Researcher: The target is a DUF2218 domain-containing protein from Gammaproteobacteria, possibly just one domain of it: MKTLKAHVSTPHGERYIARLCRHFSHKIPATWEGTRGEIHFDMGTCKLEANETALLLRAEAENGENVQTVADVTGSHLERFAAGGREGEKLTVAWAP

The starting binder is an antibody Fv: VH: DVQLQESGPSLVKPSQTLSLTCSVTGDSIAKGYWSWIRKFPGNRLEYMGYVDEFGGTYYNPSLKSRISITRDTSKNQYYLDLNSVTTEDTATYYCANDDPIYWGQGTLVTVSA VL: DIVLTQSPATLSVTPGNSVSLSCRASQSVEDYLHWYQQKSHESPRLLIKYIDSLVSGIPSRFSGSGSGTDFTLSINSVETEDFGMYFCQQDLNYPLTFGGGTKLEIK

A model of the two together, with the target as the first chain:
């Protein structure tokens, strides 16, 4: 089991969780409630949690290539949704073990 | 700047397959979501589907198994195939990038005997 | 599918006057409601995203309002370049759907 984590400073984490999970839910399993969410990609899982100042992301997969794919897909969608959304927020998602 | 350009035949006969190409410049189609949208006579717009950065697809259920969207990342092109067309498929077809708002210029395809 | 119903179908206006265009959703789309303009022989252009967020480069005479299921696009002091078709669009759920459009034309 390989893991990558990201801490994104934003007050809008709950909205981003809902947006991300809803976006993926039409074709893959994704669930969310309040400040928590999960997206179950074929190659791994991304878990999401928000508090008032941050959005926490955790990518998990069997190997390094897959966990990096989960991290890249989730991060790029978050960055696009934040920049193009109501918030108009430029985020950079940085992943670390 | 991202630019999208549709190409393909302007006339297709009923029961044939409508095939279109979207050529993209200024960005790689290996990232993001790449869509087809059509506008019927009378100005009704219909979202047809997309191909994503994994090569996965989503299709509007209204088109069921008639639609196929594919891509060739080496040519930076993606494609629409719509099978078994009828005159009701006459429309202007647009390629588009979902997340941002870039649309192609559109191409009119007429389905007529 | 979420149905978006736009009214009126056609709106005739003298340049300089103000107008409002209506979009009603068959179920709540929250704030995932956007407005496009399409002039003759052109591609659609995004005007307003998320109910009321004006896109960069769009004139401030355009504004949006509403919530949930009822939305309005307003144009203060219509200019001759504003004539054309206007569509609302939702992206809360797939498939993405568009309203039937309002044609804005000179009176």
């Amino acid at each position: 089991m390989k893991t990558l984590k990201a801490h994104v400073s934003t007050p809008h984490g709950e909205r981003y969780i809902a947006r991300l999970c809803r976006h993926f839910s039409h074709k893959i399993p994704a669930t969310w409630e309040g400040t928590r969410g999960e997206i179950h990609f074929d190659m791994g899982t991304c878990k999401l949690e928000a508090n008032e100042t941050a959005l926490l992301l955790r990518a998990e997969a069997e190997n390094g290539e897959n966990v990096q794919t989960v991290a890249d897909v989730t991060g790029s969608h978050l960055e696009r949704f934040a920049a193009g959304g109501r918030e108009g927020e430029k985020l950079t998602v940085a992943w670390a073990p | 700047d991202v630019q999208l350009q549709e190409s393909g035949p302007s006339l297709v006969k009923p029961s044939q397959t409508l095939s279109l190409t979207c050529s993209v410049t200024g960005d790689s189609i290996a990232k993001g979501y790449w869509s087809w949208i059509r506008k019927f006579p009378g100005n009704r717009l219909e979202y047809m589907g997309y191909v994503d950065e994994f090569g996965g697809t989503y299709y509007n259920p209204s088109l069921k198994s008639r639609i196929s969207i594919t891509r060739d990342t080496s040519k930076n092109q993606y494609y629409l195939d719509l099978n078994s067309v009828t005159t009701e498929d006459t429309a202007t077809y647009y390629c588009a990038n979902d997340d941002p708002i870039y649309w192609g210029q559109g191409t009119l395809v007429t389905v007529s005997a | 599918d979420i149905v978006l119903t736009q009214s009126p179908a056609t709106l005739s206006v003298t340049p300089g006057n103000s107008v409002s265009l209506s979009c009603r959703a068959s179920q709540s789309v929250e704030d995932y409601l956007h407005w496009y303009q399409q002039k003759s022989h052109e591609s659609p252009r995004l005007l307003i995203k998320y109910i009321d967020s004006l896109v960069s480069g769009i004139p401030s005479r355009f504004s949006g309002s509403g919530s949930g299921t009822d939305f309005t696009l307003s144009i203060n002091s219509v200019e001759t370049e504003d004539f054309g078709m206007y569509f609302c669009q939702q992206d809360l759920n797939y498939p993405l759907t568009f309203g039937g459009g309002t044609k804005l034309e000179i009176k």

What does the site look like?

Modeller: It is mostly helical and rich in basic side chains. One stretch presents Arg15, Arg19, Arg22, His23, His26 and Lys27. Another runs from Asp72 to Gly84 and leads into a loop carrying Gly85 and Arg86. The Fv meets these with acidic and aromatic residues, labelled here VH or VL and numbered sequentially along each chain. The structures are models, so every effect on binding is a prediction.

Researcher: What happens with VL tyrosine 32 to phenylalanine, together with VL tyrosine 94 to alanine?

Modeller: Computed binding goes down sharply. In the starting design, VL Tyr32 rests against target Arg19, and VL Tyr94 against His26. The mutant loses a hydroxyl at one position and a whole ring at the other, and it has no reliable placement on the target. Either swap could be responsible.

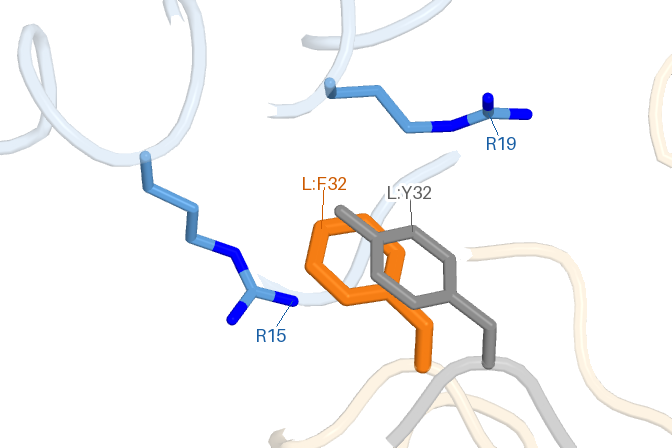
VL tyrosine 32 to phenylalanine near target Arg15 and Arg19, with the old side chain gray, the new one orange and target residues blue. In every panel, a dashed line is a polar contact in that particular model; the text counts only contacts that most of the models share.

Researcher: And VL tyrosine 94 to leucine, alone?

Modeller: That is expected to hurt. This CDR-L3 tyrosine lies against target His26, and with leucine the docking becomes uncertain. A branched aliphatic group is probably a poor substitute for a flat, polar ring beside histidine.

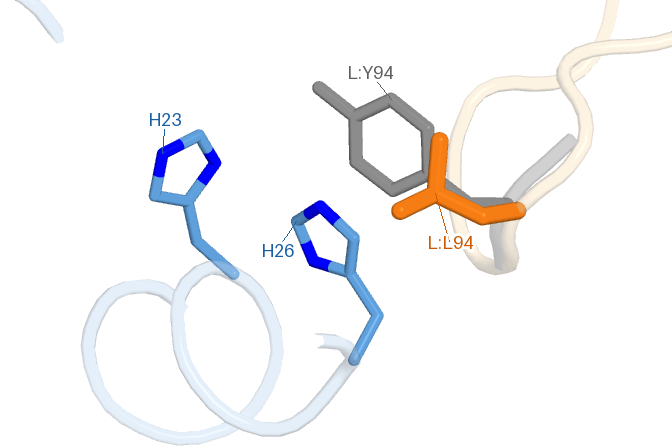
VL tyrosine 94 to leucine, overlaid on the earlier pose near target His23 and His26.

Researcher: What about VH phenylalanine 54 to aspartate?

Modeller: Computed binding stays about level. VH Phe54, in CDR-H2, sits against target Thr69 and Val73, while aspartate only grazes Val73. That packing seems to contribute little here. The starting design remains the running best.

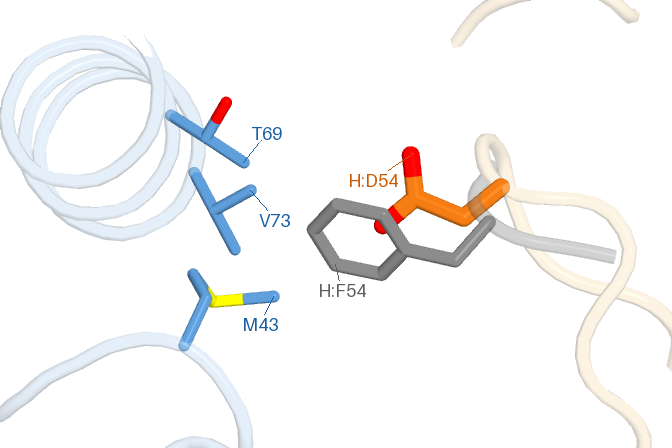
VH phenylalanine 54 to aspartate, with target Met43, Thr69 and Val73.

Researcher: How does VH tyrosine 50 to glutamine fare?

Modeller: Computed binding goes down. VH Tyr50, also in CDR-H2, both leans on target His26 and hydrogen-bonds to it. Glutamine can form hydrogen bonds but has no ring, which may be why the mutant finds no dependable pose.

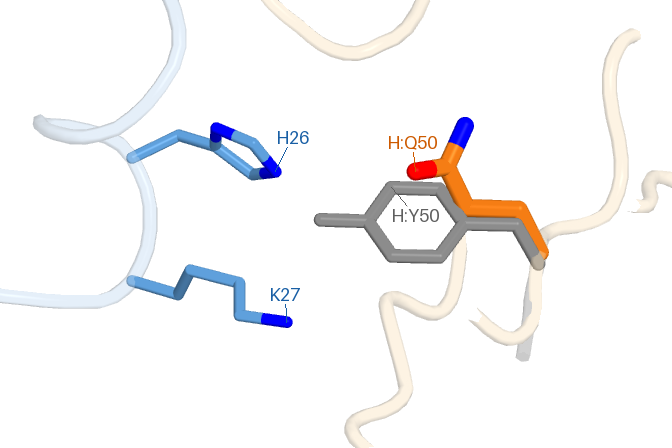
VH tyrosine 50 to glutamine, overlaid on the earlier pose near target His26 and Lys27.

Researcher: What does VL aspartate 31 to glutamine do?

Modeller: It is expected to hurt badly. VL Asp31, in CDR-L1, forms salt bridges with target Arg15 and Arg86. Glutamine is neutral and longer, so either charge or fit could explain why the complex can no longer be modelled with confidence.

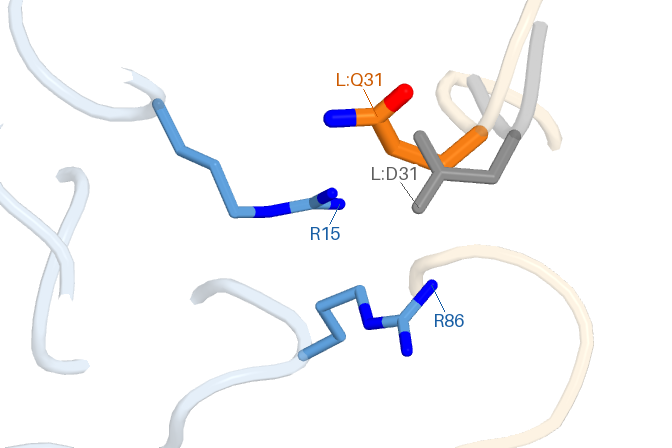
VL aspartate 31 to glutamine, with target Arg15 and Arg86.

Researcher: Back on VH, what about tyrosine 50 to asparagine?

Modeller: This swap is expected to hurt too, and the pose is again uncertain. Asparagine is shorter than glutamine, and neither amide seems to replace the tyrosine's combination of ring and hydroxyl at target His26.

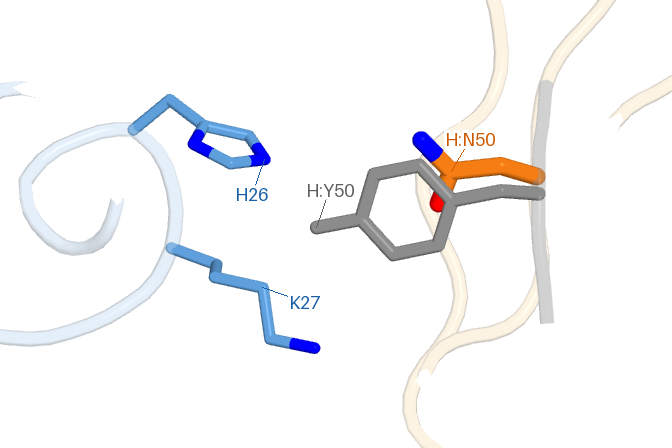
VH tyrosine 50 to asparagine, overlaid on the earlier pose near target His26 and Lys27.

Researcher: And VL aspartate 31 to asparagine?

Modeller: Computed binding goes down steeply, with no trustworthy pose. Asparagine keeps nearly the shape of aspartate but cannot form salt bridges with target Arg15 and Arg86. Taken with the glutamine result, this points to the negative charge as what matters.

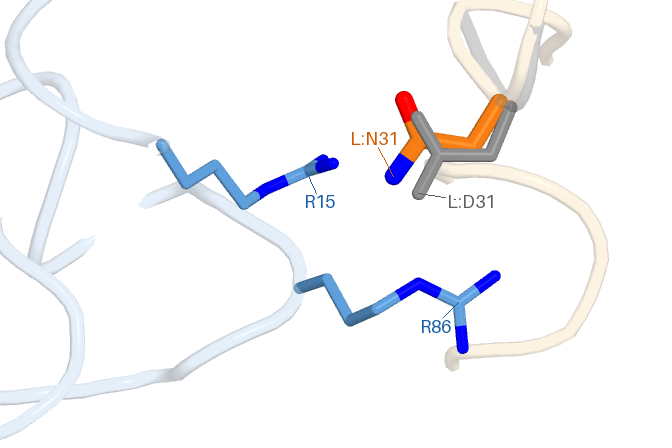
VL aspartate 31 to asparagine, overlaid on the earlier pose near target Arg15 and Arg86.

Researcher: Suppose VH tyrosine 50 to isoleucine comes with VL aspartate 91 to glutamate?

Modeller: The pair is expected to hurt a great deal. VL Asp91, in CDR-L3, holds target Arg19 through a salt bridge and a backbone hydrogen bond. Glutamate keeps the charge but lengthens the side chain, while isoleucine removes the ring and hydroxyl facing His26. The mutant's placement is unresolved, and the swaps' effects cannot be separated.

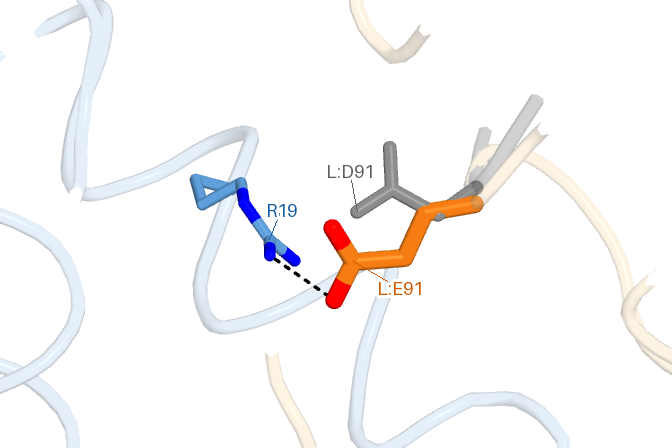
VL aspartate 91 to glutamate, with target Arg19.

Researcher: What about VH tyrosine 33 to asparagine, plus VL tyrosine 94 to arginine?

Modeller: Computed binding goes down a long way, and no clear pose emerges. VH Tyr33, in CDR-H1, packs against and hydrogen-bonds to target His23 and His77. Asparagine may be too short for that, and arginine replaces the ring at His26 with a positive charge near an already basic surface. Either could contribute. The running best is still the starting design.

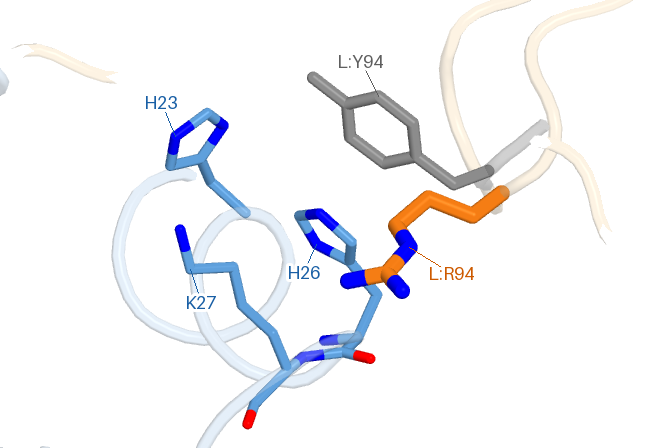
VL tyrosine 94 to arginine, overlaid on the earlier pose near target His23, His26 and Lys27.

Researcher: What comes of VL serine 53 to valine?

Modeller: Computed binding goes up substantially. The CDR-L2 serine hardly reaches target Arg86, whereas valine packs against it. Arginine has a hydrocarbon stem beneath its charged tip, which plausibly suits a small hydrophobic neighbour. Although VL Asp91 loses its salt bridge to Arg19, this mutant becomes the running best.

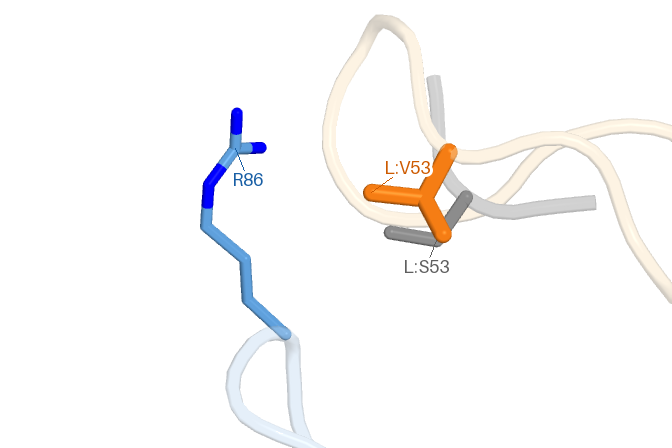
VL serine 53 to valine, with target Arg86.

Researcher: On that background, what about VL leucine 96 to alanine?

Modeller: It is expected to hurt. Neither side chain keeps lasting contact with the target, though VL Asp31 loses its salt bridge to Arg86. The leucine may support CDR-L3 from within, but the contacts do not establish that.

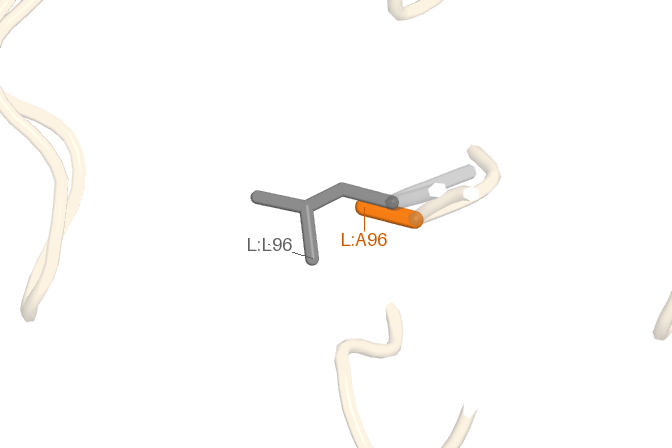
VL leucine 96 to alanine, with no target residue close enough to draw.

Researcher: And VL tyrosine 50 to aspartate?

Modeller: Computed binding goes down markedly. This CDR-L2 tyrosine covers target Gly85 and Arg86. Aspartate keeps the backbone hydrogen bond to Arg86 and adds a bond to that residue's backbone, but the packing disappears. VH contacts also shift, with VH Tyr33 leaving His77 and bonding to Lys27. Even beside an arginine, a broad ring seems more useful here than another negative charge.

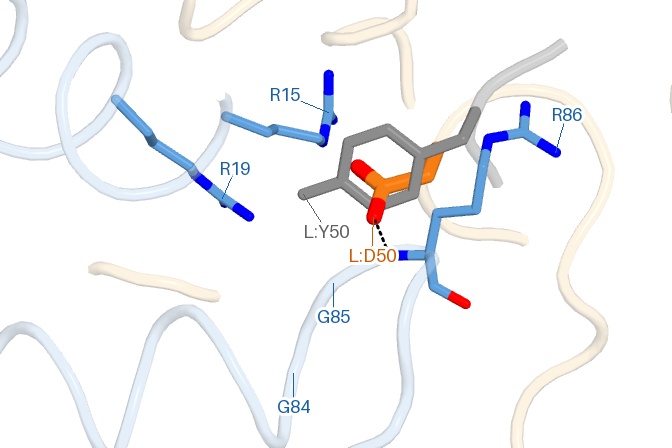
VL tyrosine 50 to aspartate, with target Arg15, Arg19, Gly84, Gly85 and Arg86.

Researcher: What happens with VH tyrosine 50 to tryptophan and VH phenylalanine 54 to tyrosine?

Modeller: Together they are expected to hurt severely. VH Trp50 lies against target His23, giving up the tyrosine's packing and hydrogen bond at His26. VH Tyr54 retains the contact with Val73, bonds to its backbone and reaches Thr69. Salt bridges from VH Asp99 to Arg80 and VL Asp31 to Arg86 vanish. The earlier mutants make position 50 a suspect, but this one does not isolate it.

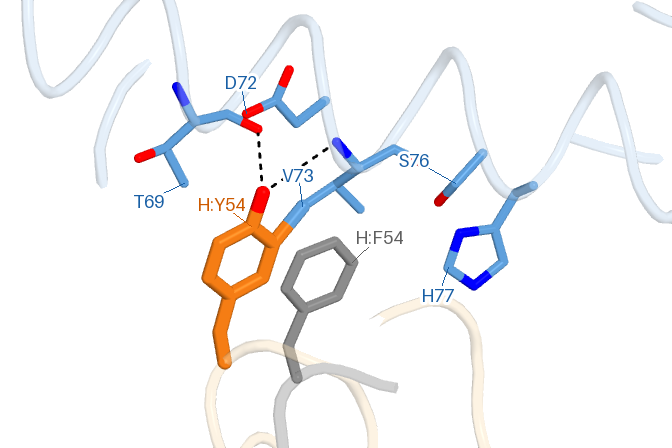
VH phenylalanine 54 to tyrosine, with target Thr69, Asp72, Val73, Ser76 and His77.

Researcher: How about VH aspartate 98 to tyrosine with VL leucine 92 to tyrosine?

Modeller: That combination is expected to help. In CDR-H3, VH Asp98 only brushes target Arg80, and its replacement has no persistent contact. In CDR-L3, VL Tyr92 packs against Arg22 as the leucine does, and an aromatic ring may suit arginine's flat tip better. VL Asp91 regains its Arg19 salt bridge, and VL Tyr94 bonds to His23. Meanwhile VH Asp99 loses its Arg80 bridge and Phe81 packing, and VL Asp31 its Arg86 bridge. Neither swap can take sole credit, and both enter the running best.

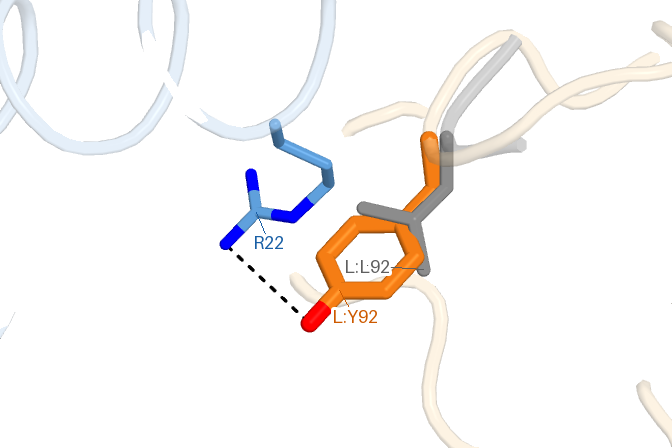
VL leucine 92 to tyrosine, with target Arg22.

Researcher: What about VH tyrosine 33 to methionine, plus VH glycine 56 to serine?

Modeller: Computed binding goes up. VH Met33 preserves the tyrosine's packing against target His23 and Arg80, but loses its hydrogen bonds and its contact with His77. In CDR-H2, VH Ser56 hydrogen-bonds to Lys27, which glycine scarcely reaches. VH Phe54 gains packing against Asp72 and Ser76, and the VL Tyr92 backbone bonds to Arg22, while VL Glu30 loses its salt bridge there. The gain belongs to the pair, and both are carried forward.

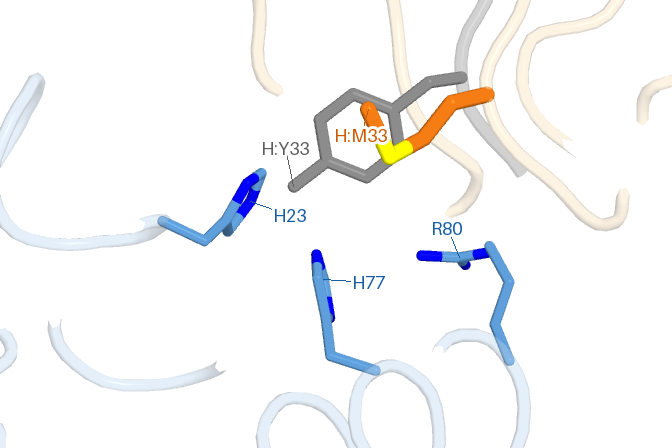
VH tyrosine 33 to methionine, with target His23, His77 and Arg80.

Researcher: What does VH proline 100 to leucine do?

Modeller: It is expected to help, and it joins the running best. Neither residue has a sustained target contact, so the effect looks indirect. Removing proline's backbone constraint may let CDR-H3 settle differently. VH Tyr98 now packs against target Phe81, the VH Lys31 backbone bonds to Arg80, and VH Tyr50 bonds to His23.

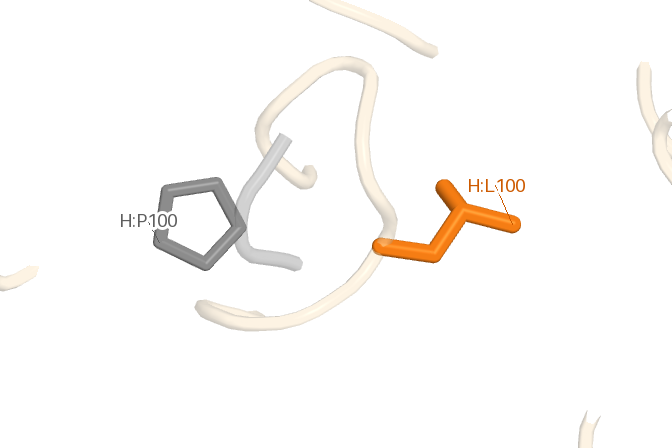
VH proline 100 to leucine, with the old binder overlaid on the new pose and no target residue close enough to draw.

Researcher: And VH glycine 32 to asparagine?

Modeller: Computed binding is essentially unchanged. Both residues only skim target Arg80 from CDR-H1, so the amide appears to add nothing useful. The running best keeps glycine.

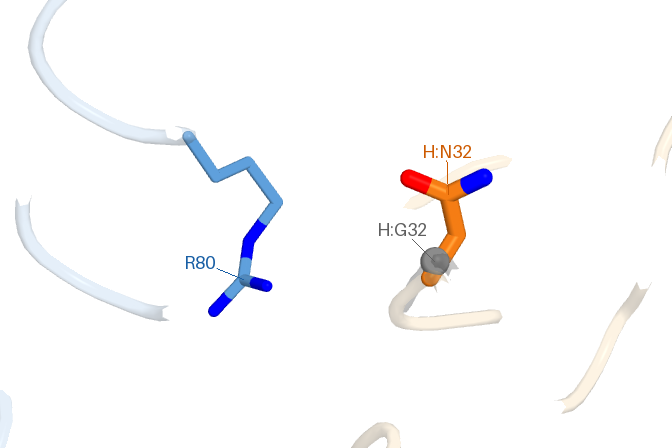
VH glycine 32 to asparagine, with target Arg80.

Researcher: Which design comes out best overall?

Modeller: The one carrying VH Met33, Ser56, Tyr98 and Leu100 with VL Val53 and Tyr92. Its computed binding is far above the starting design's, and its interface is modelled with confidence. Its sequence is: VH: DVQLQESGPSLVKPSQTLSLTCSVTGDSIAKGMWSWIRKFPGNRLEYMGYVDEFGSTYYNPSLKSRISITRDTSKNQYYLDLNSVTTEDTATYYCANYDLIYWGQGTLVTVSA VL: DIVLTQSPATLSVTPGNSVSLSCRASQSVEDYLHWYQQKSHESPRLLIKYIDVLVSGIPSRFSGSGSGTDFTLSINSVETEDFGMYFCQQDYNYPLTFGGGTKLEIK

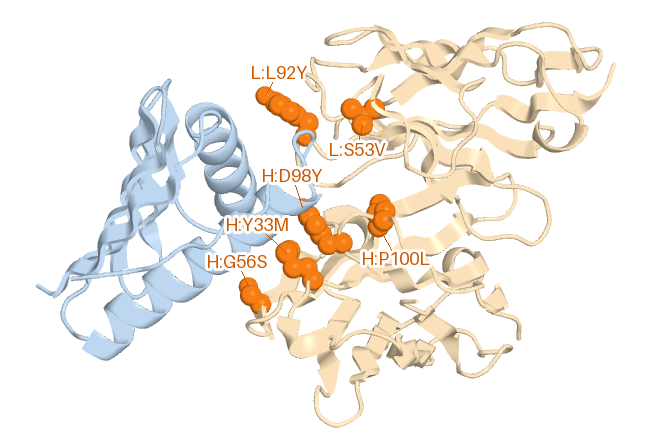
The whole final complex, with the target pale blue, the binder pale orange and side chains that differ from the start as orange spheres.

Researcher: So what does this target want from a binder?

Modeller: The predictions favor meeting its arginines with both charge and packing. The clearest case for charge is VL Asp31, which faces Arg15. In the final model, VL Glu30, Asp52 and Asp91 also pair with Arg22, Arg86 and Arg19, and VH Glu53 with Arg80, though those charges are not tested separately. For packing, the predictions favor VL Tyr50 and a small hydrophobe at VL 53 against the Arg86 loop, and tyrosines at VH 50 and VL 94 around His23 and His26.

They also favor leucine at VL 96 and VH 100, probably as loop support. VH Tyr98 with VL Tyr92, and VH Met33 with VH Ser56, are supported only as pairs. The swaps to avoid are those that neutralize VL Asp31, replace the histidine-facing tyrosines with smaller side chains, or trade the ring of VL Tyr50 for an acid.